Researcher: The target is UPF0473 protein SAMN02745973_00066 from Eubacteriaceae, or possibly one domain of it: MQNKENEDIIYLMDENGNEEGFEIIATLTVRNKDYVILFPLEGEDDAAYIFRIDRDDNEEDVLIPVEDDNEFKDVQKEYERLLQNEEE

The starting binder is a nanobody, numbered sequentially along the chain: QVQLQESGGGLVQAGGSLRLSCAASGISIRRRPMAWYRQTPGKQRERIAIIGVHGGTNYVDSVKGRFTISRDDAKNTMYLQMNSLIPEDTAVYYCNLPSLFPSDGPDFWGRGTQVTVSS

A model of the two together, with the target as the first chain:
């Protein structure tokens, strides 16, 4: 694998200044909001994270963690629905 | 029924190479991350390599530069190329297909294949 570090991988900073790498599994829209699903490539956590893509005051994209259970489930269900349409 | 089947393990002298395969059935590995773990007796199972949906990889330091994870989605198979083996690599190696979300249930695991590296 050569020079793919920025195509589908992003690095997020925690509050301690440590970077963690994630693969972008999917981007999708639910109820007129845009989301990205990230999977950690580091550590032993093997669960996906969902972030909403918002815009700040400077019209720049900001990733906001989805922590509301209902919002999380809505995005998960839409992703699973899209995957089923691609099977077979 | 989802099954993961490892192959390619065995006995090898230090400095040698092995290639492990993990063939999946009952589920497509396309659009799923996959990982290799290993476990020595008395220790916790350790993830040593992971490969993402789009080919991003990560390795623990002890195997970087010696091991290469790869995937062939058309064959529904993941691989681990293990070069420059040392006795500390002796372990049972497990194929892992992670769950993405809490509602997906537990990860899928292979039964493991033994790798033994002699001095």
């Amino acid at each position: 694998m050569q020079n793919k570090e920025n195509e589908d991988i992003i690095y997020l900073m925690d509050e301690n200044g440590n970077e963690e790498g994630f693969e972008i599994i999917a981007t999708l829209t639910v109820r007129n909001k845009d989301y990205v699903i990230l999977f950690p490539l580091e550590g032993e956590d093997d669960a996906a994270y969902i972030f909403r893509i918002d815009r700040d005051d400077n019209e720049e994209d900001v990733l906001i963690p989805v922590e509301d259970d209902n919002e999380f489930k809505d995005v998960q269900k839409e992703y699973e629905r899209l995957l089923q349409n691609e099977e077979e | 029924q989802v099954q993961l089947q490892e192959s390619g393990g065995g006995l090898v002298q230090a400095g040698g190479s092995l290639r492990l395969s993990c063939a999946a059935s009952g589920i497509s590995i396309r659009r799923r991350p996959m990982a290799w773990y290993r476990q020595t007796p008395g220790k916790q199972r350790e993830r040593i390599a992971i490969i993402g949906v789009h080919g991003g990889t990560n390795y623990v330091d002890s195997v970087k530069g010696r091991f290469t994870i790869s995937r062939d989605d058309a064959k529904n198979t993941m691989y681990l190329q293990m070069n420059s083996l040392i006795p500390e690599d002796t372990a049972v190696y497990y194929c892992n297909l992670p769950s993405l979300f809490p509602s997906d249930g537990p990860d899928f695991w292979g039964r493991g294949t033994q790798v033994t590296v002699s001095s």

What does the site look like?

Modeller: The structures and binding outcomes here are all computational predictions, with no experimental measurement behind them. The target presents hydrophobic residues amid many acidic ones. The binder's CDR2 lies along target strand residues E23 to I25 and the loop at L41. CDR1 touches target F39 and the helix bearing L83 and E86, while CDR3 reaches from F39 and the D46 loop to helical Q76 and Y79. Each trial is compared with the incumbent, the best design so far.

Researcher: Could F to V at position 101, in CDR3, weaken the interaction?

Modeller: Yes, it is predicted to weaken it greatly. Binder F101 nestles among target I37, A48, I50, F72, Q76 and Y79, and with valine no reliable pose emerges. Valine is probably too short to fill this largely hydrophobic pocket.

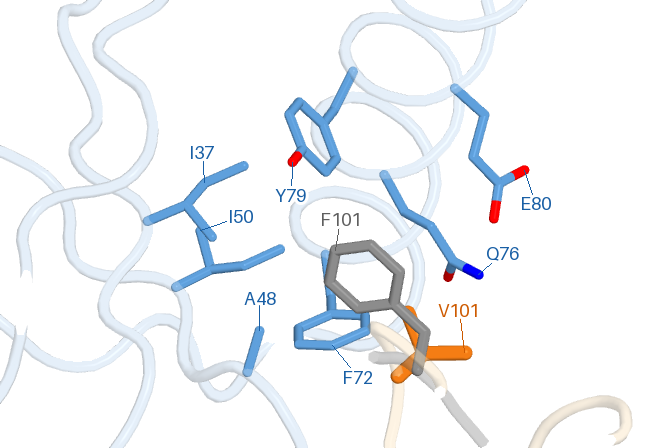
F to V at position 101 near target I37, F72 and Y79, with the old side chain gray, the new one orange and target residues blue. The close-ups each come from a single predicted structure, whose polar contacts are dashed; some don't hold up in repeat predictions, and the text doesn't count them.

Researcher: Is R to K at position 30, in CDR1, a neutral change?

Modeller: Yes, neutral in the prediction. The arginine has no persistent contact, and the lysine only grazes target E86. Both are positive and peripheral, so the starting design stays the incumbent.

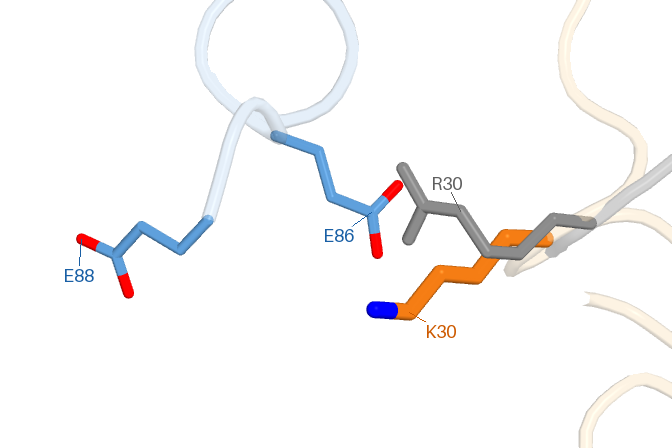
R to K at position 30, with target E86 and E88.

Researcher: Should F to N at position 101 be considered a downgrade?

Modeller: Yes, a large predicted downgrade, again without a dependable pose. Asparagine puts a small polar amide where the ring meets target I37, F72 and Y79, presumably giving up both bulk and hydrophobic contact.

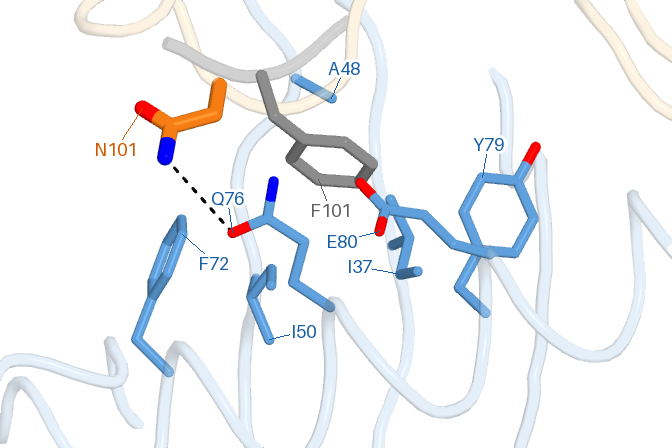
F to N at position 101, with target I37, F72 and Y79.

Researcher: If the incumbent acquires D to P at position 104, in CDR3, which way does binding move?

Modeller: Downward, the prediction says. Binder D104 sits near the like charge of target E80, whereas proline makes no lasting contact. Binder Y37 gains a hydrogen bond to target D46 and binder R47 meets target E44, but binder P98 loses target F39. Proline may reshape the loop at a cost that outweighs any relief from repulsion.

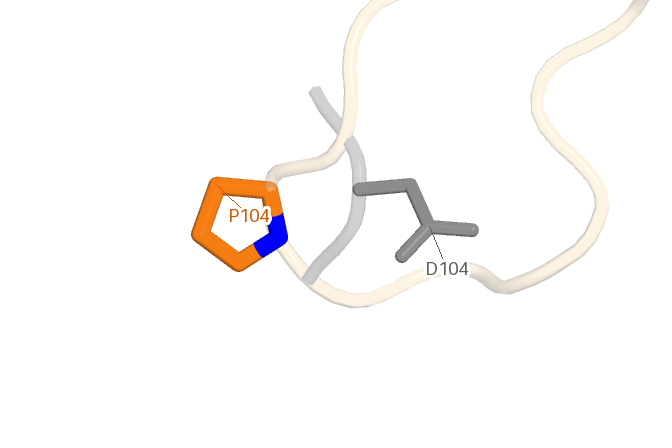
D to P at position 104, with the old binder laid onto the new pose and no target residue close enough to draw.

Researcher: Is binding enhanced by G to A at position 56, in CDR2?

Modeller: Yes, predicted binding is enhanced. Glycine only brushes target I9, E23 and L41, while alanine rests against I9 and E23. The methyl group plausibly fills a small gap and may also steady the loop. This variant becomes the incumbent.

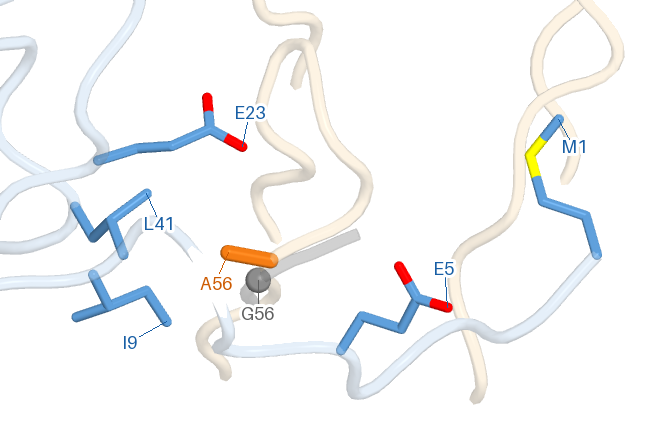
G to A at position 56, with target I9, E23 and L41.

Researcher: Do R to G at position 31, in CDR1, and I to A at position 50, in CDR2, together improve binding?

Modeller: No, the pair is predicted to be roughly neutral and is not kept. Glycine retains the backbone hydrogen bond to target Y79 but gives up arginine's contact with L83 and salt bridge to E86. Alanine loses target F39 and scarcely reaches L41. Binder H54 and L100 gain contact with target I25 and A48 respectively, which might compensate, but the swaps' separate effects are unknown.

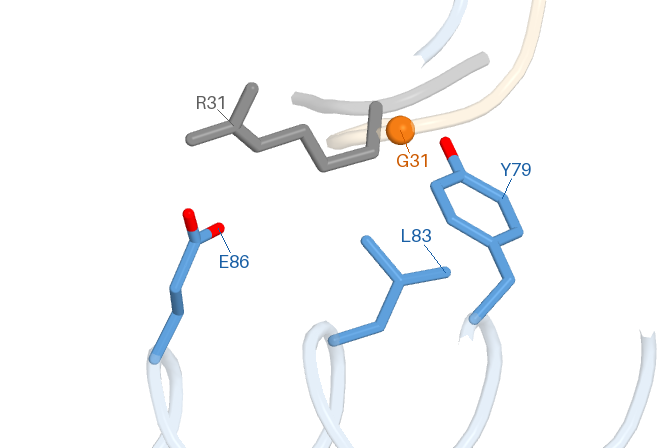
R to G at position 31, with target Y79, L83 and E86.

Researcher: Could D to R at position 107, in CDR3, weaken the interaction?

Modeller: Unlikely; it is expected to stay similar. Aspartate sits near the like charge of target D46, and arginine forms a salt bridge with it. That looks favorable, but water may screen the charges enough to leave little net gain. The incumbent keeps D107.

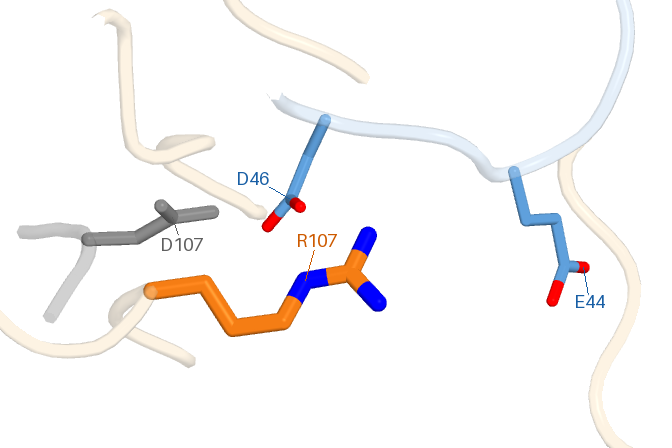
D to R at position 107, with target E44 and D46.

Researcher: Is it neutral to combine P to F at position 33, in CDR1, with D to H at position 107?

Modeller: No, it is predicted to be severely detrimental, leaving no credible pose. Binder P33 lies against target F39, where a large ring could crowd the interface. Position 107, near target D46, has already tolerated arginine, so I suspect position 33, though neither swap is tested alone.

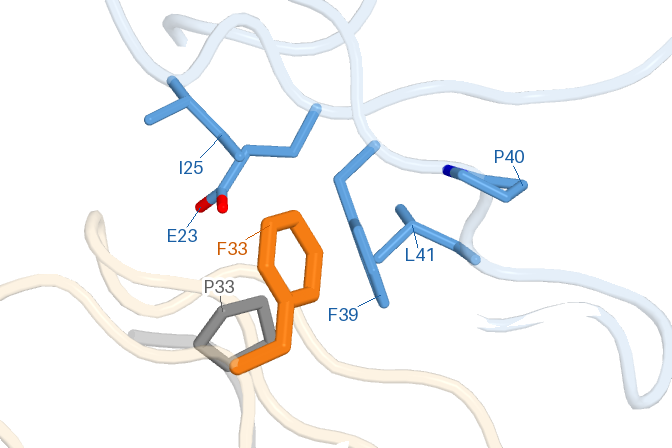
P to F at position 33, with the variant laid onto the earlier pose near target I25, F39 and L41.

Researcher: Would A to H at position 56 count as a downgrade?

Modeller: No, essentially a lateral move in the prediction. Histidine contacts target I9 and E23 just as alanine does, while binder H54 and G55 lose hydrogen bonds to target I25 and E23 respectively. There seems to be room for a larger side chain but no extra reward, so alanine stays.

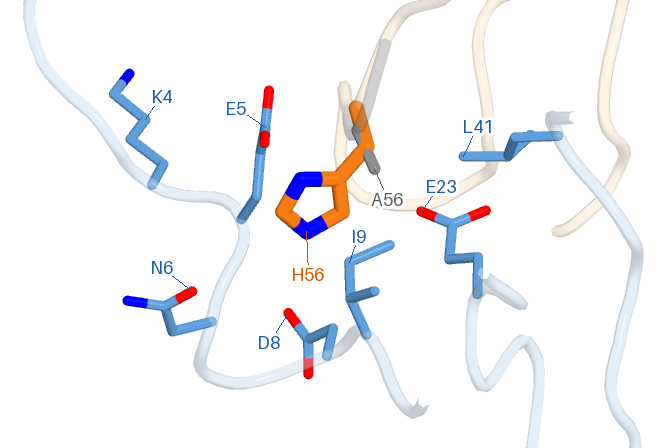
A to H at position 56, with target I9, E23 and L41.

Researcher: Suppose the incumbent acquires I to S at position 50. Where does binding go?

Modeller: Predicted binding goes down. The binder's isoleucine covers target F39 and L41, while serine hardly reaches L41, and binder H54 and G55 again lose those hydrogen bonds. Since alanine was tolerated here alongside another swap, size alone may not explain it. A polar hydroxyl may suit this hydrophobic patch poorly.

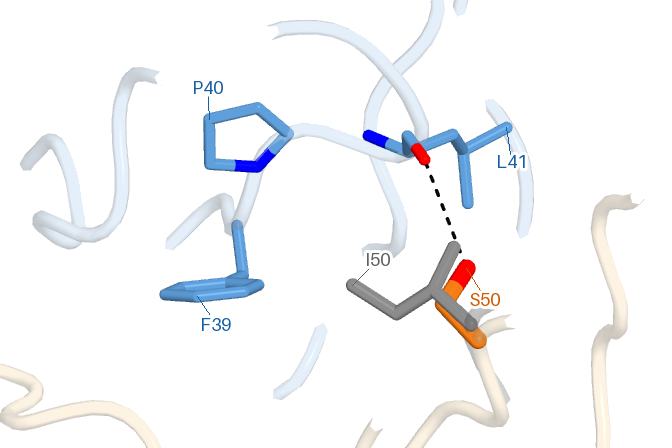
I to S at position 50, with target F39, P40 and L41.

Researcher: Does L to V at position 100, in CDR3, enhance binding?

Modeller: No, computed binding is essentially unaltered. Valine preserves the contacts with target F39 and Y79 and the backbone hydrogen bond to A48, and adds I25. Other contacts shift both ways. Either aliphatic side chain seems adequate, and the incumbent keeps leucine.

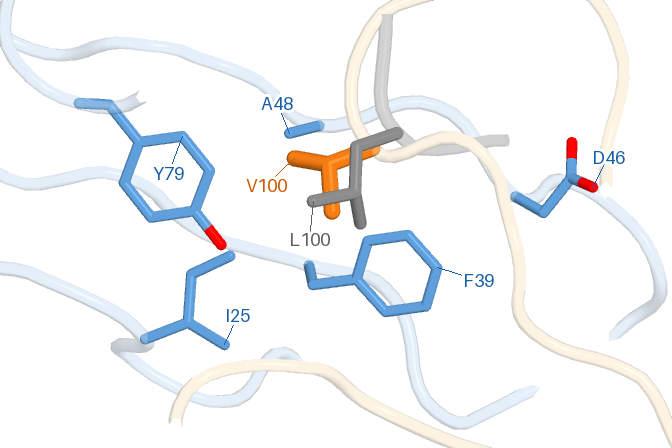
L to V at position 100, with target I25, F39, A48 and Y79.

Researcher: Do F to S at position 101 and S to A at position 103, both in CDR3, improve binding?

Modeller: No, they make predicted binding far worse, and no convincing pose remains. The pair removes the ring from the pocket and the hydroxyl that bonds to target Q76. Earlier swaps at 101 suggest that losing the ring could suffice, so this says little about 103.

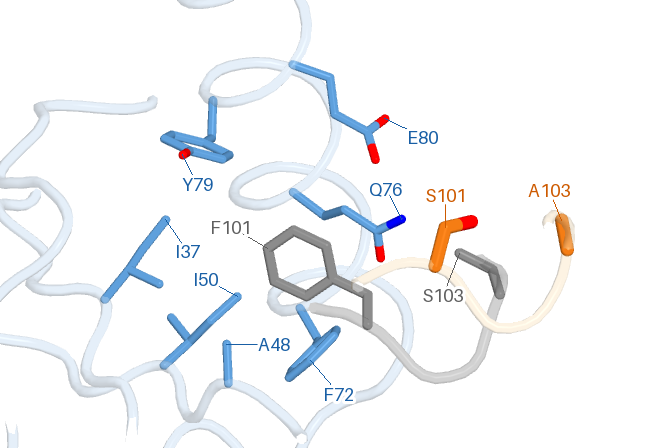
F to S at position 101 and S to A at position 103, with the variant laid onto the earlier pose near target F72, Q76 and Y79.

Researcher: Could V to E at position 53, in CDR2, with D to R at position 104 weaken the interaction?

Modeller: Yes, the expected weakening is large, and the pose becomes uncertain. Binder V53 leans on target I25 and bonds through its backbone to E23, so glutamate would bring negative charge beside a hydrophobic residue and an acid. Arginine near target E80 looks reasonable electrostatically, but the pair does not show which swap is responsible.

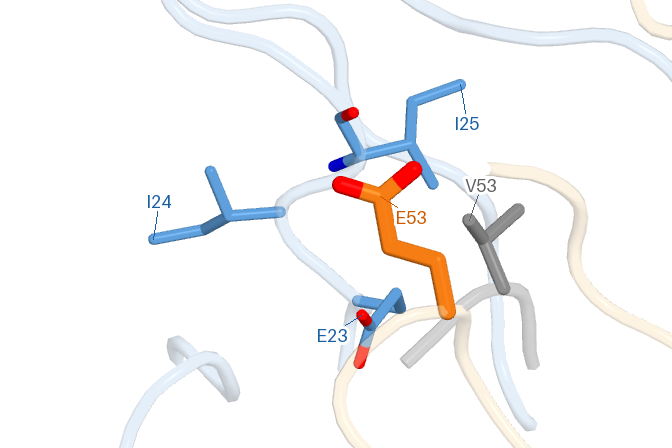
V to E at position 53, with target E23, I24 and I25.

Researcher: Is G to F at position 55, in CDR2, neutral for binding?

Modeller: Yes, it is modelled as neutral. Both residues make a backbone hydrogen bond to target E23, and the ring finds no steady packing of its own. Binder A56 gains contacts with target E23 and L41, to no clear benefit. Glycine stays.

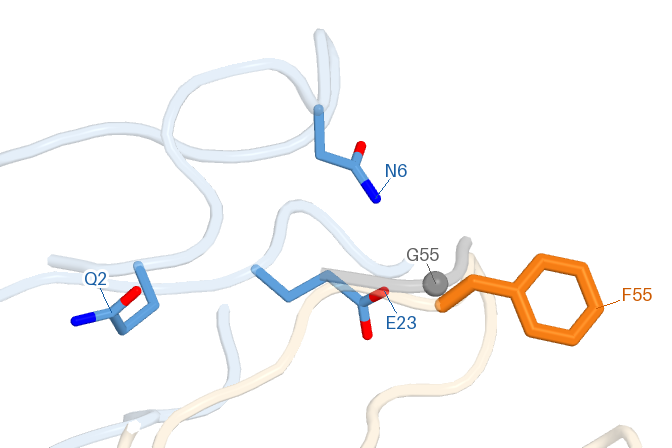
G to F at position 55, with target Q2, N6 and E23.

Researcher: Is A to S at position 56 together with F to I at position 101 a downgrade?

Modeller: Yes, a steep predicted downgrade, with no trustworthy pose. Serine adds polarity beside target I9, and isoleucine replaces the ring that reaches target F72 and Y79. The effects cannot be separated, but the result fits the idea that a smaller hydrophobic residue cannot fill that pocket.

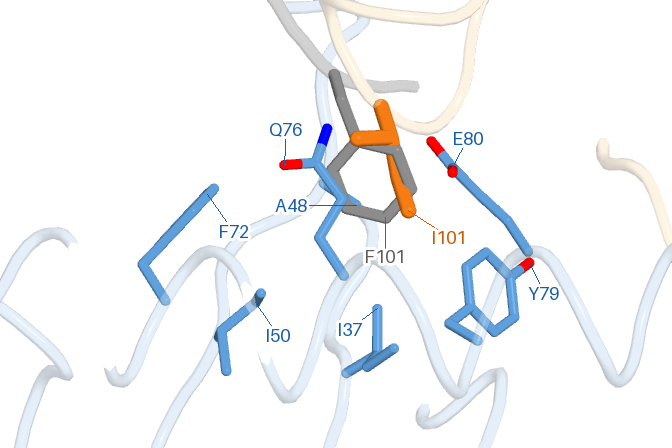
F to I at position 101, with target I37, F72 and Y79.

Researcher: Which direction would binding take with H to F at position 54, in CDR2?

Modeller: Downward, according to the prediction. Phenylalanine keeps the packing against target D8 and E23 and the backbone bond to E23. It lacks the ring nitrogens that let histidine hydrogen-bond to the backbone of target I24 and I25, which probably explains the decline. Binder G55 also loses its bond to target E23.

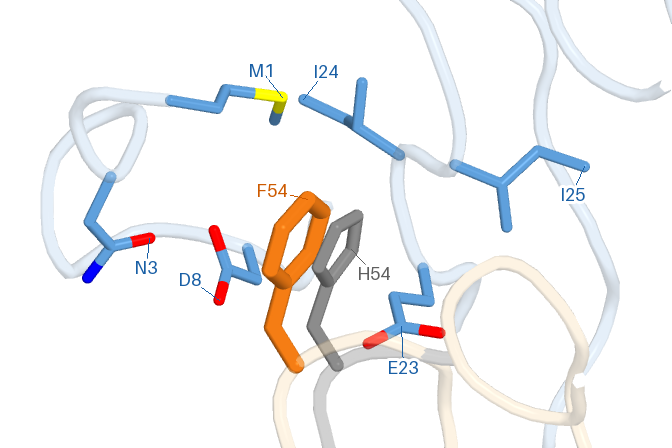
H to F at position 54, with target D8, E23, I24 and I25.

Researcher: Is binding enhanced by R to S at position 30 plus H to M at position 54?

Modeller: No, predicted binding is diminished. Serine loses a faint contact with target E86. Methionine, like phenylalanine, still meets target D8 and E23 but drops the bonds to I24 and I25. That shared loss points toward position 54, although a contribution from 30 remains possible.

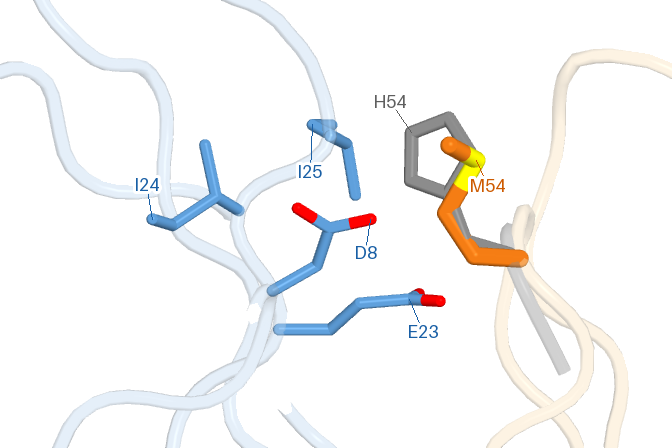
H to M at position 54, with target D8, E23, I24 and I25.

Researcher: Does P to I at position 98, in CDR3, improve binding?

Modeller: Yes, it improves predicted binding. In the incumbent, proline contacts target F39, while isoleucine reaches both F39 and D46. Binder A56 gains contacts with target E23 and L41, and binder L100 with target A48, though binder R31, R47 and H54 each lose a hydrogen bond. The branched side chain may fit more snugly, or removing proline may let the loop settle. This becomes the incumbent.

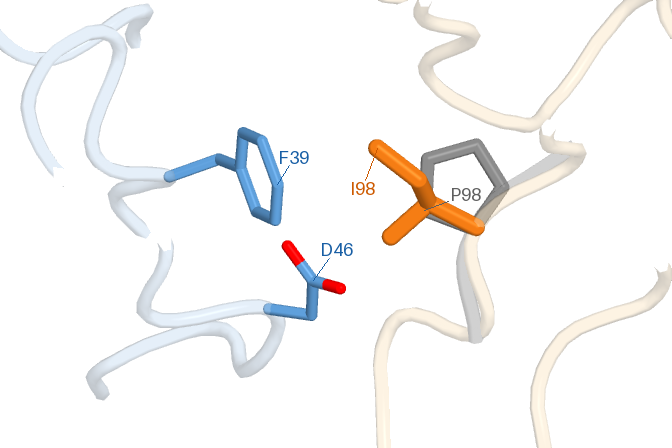
P to I at position 98, with target F39 and D46.

Researcher: Could S to T at position 28, in CDR1, and S to N at position 99, in CDR3, weaken the interaction?

Modeller: Unlikely; together they are predicted to strengthen it, and both are kept. Neither residue at 28 has a stable target contact, and both residues at 99 merely skim target D46. The contacts do not explain the gain, and neither swap can be credited alone.

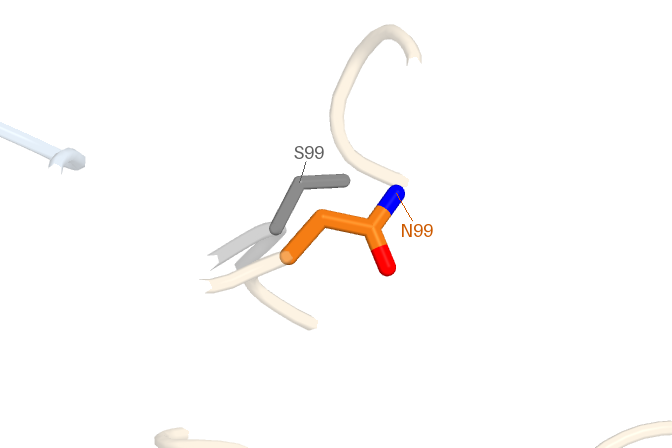
S to N at position 99, with no target residue close enough to draw.

Researcher: Which design comes out best overall?

Modeller: The one just described, which carries S to T at position 28, G to A at position 56, P to I at position 98 and S to N at position 99. It is predicted to bind far better than the start, and its interface is modelled with confidence.

Its sequence is: QVQLQESGGGLVQAGGSLRLSCAASGITIRRRPMAWYRQTPGKQRERIAIIGVHGATNYVDSVKGRFTISRDDAKNTMYLQMNSLIPEDTAVYYCNLINLFPSDGPDFWGRGTQVTVSS

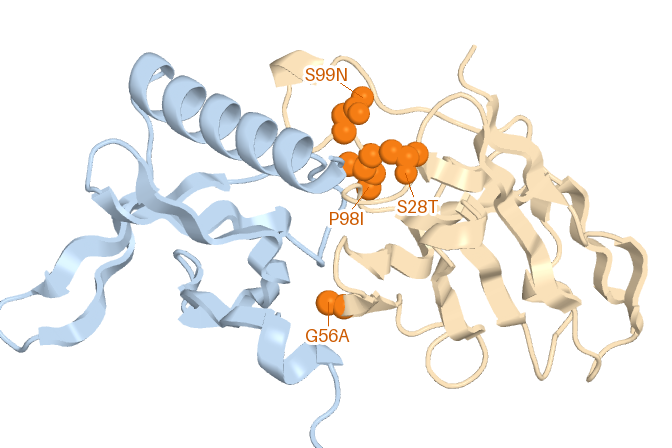
The whole final complex, with the target pale blue, the binder pale orange and the side chains that differ from the start as orange spheres.

Researcher: So what does this target want from a binder?

Modeller: Above all, the predictions favor phenylalanine at binder position 101, in the pocket lined by target I37, A48, F72, Q76 and Y79. Around target F39 they favor hydrophobic cover, with isoleucine at binder 50 and 98, leucine or valine at 100, and the compact P33 retained. Along the target's E23 to I25 strand, they favor backbone hydrogen bonds from CDR2, a hydrogen-bonding histidine at 54, and a side chain at 56, where alanine is enough. Threonine at 28 and asparagine at 99 are supported only as a pair.

They argue against smaller or polar residues at binder 101, serine at 50, nonpolar replacements at 54 and proline at 104. Bulk at 33 and negative charge at 53 are suspect, though each appears only with another swap. Despite the target's acidity, a new salt bridge from binder 107 brings no predicted gain, so close packing and hydrogen bonds to the target's backbone look like the better priorities.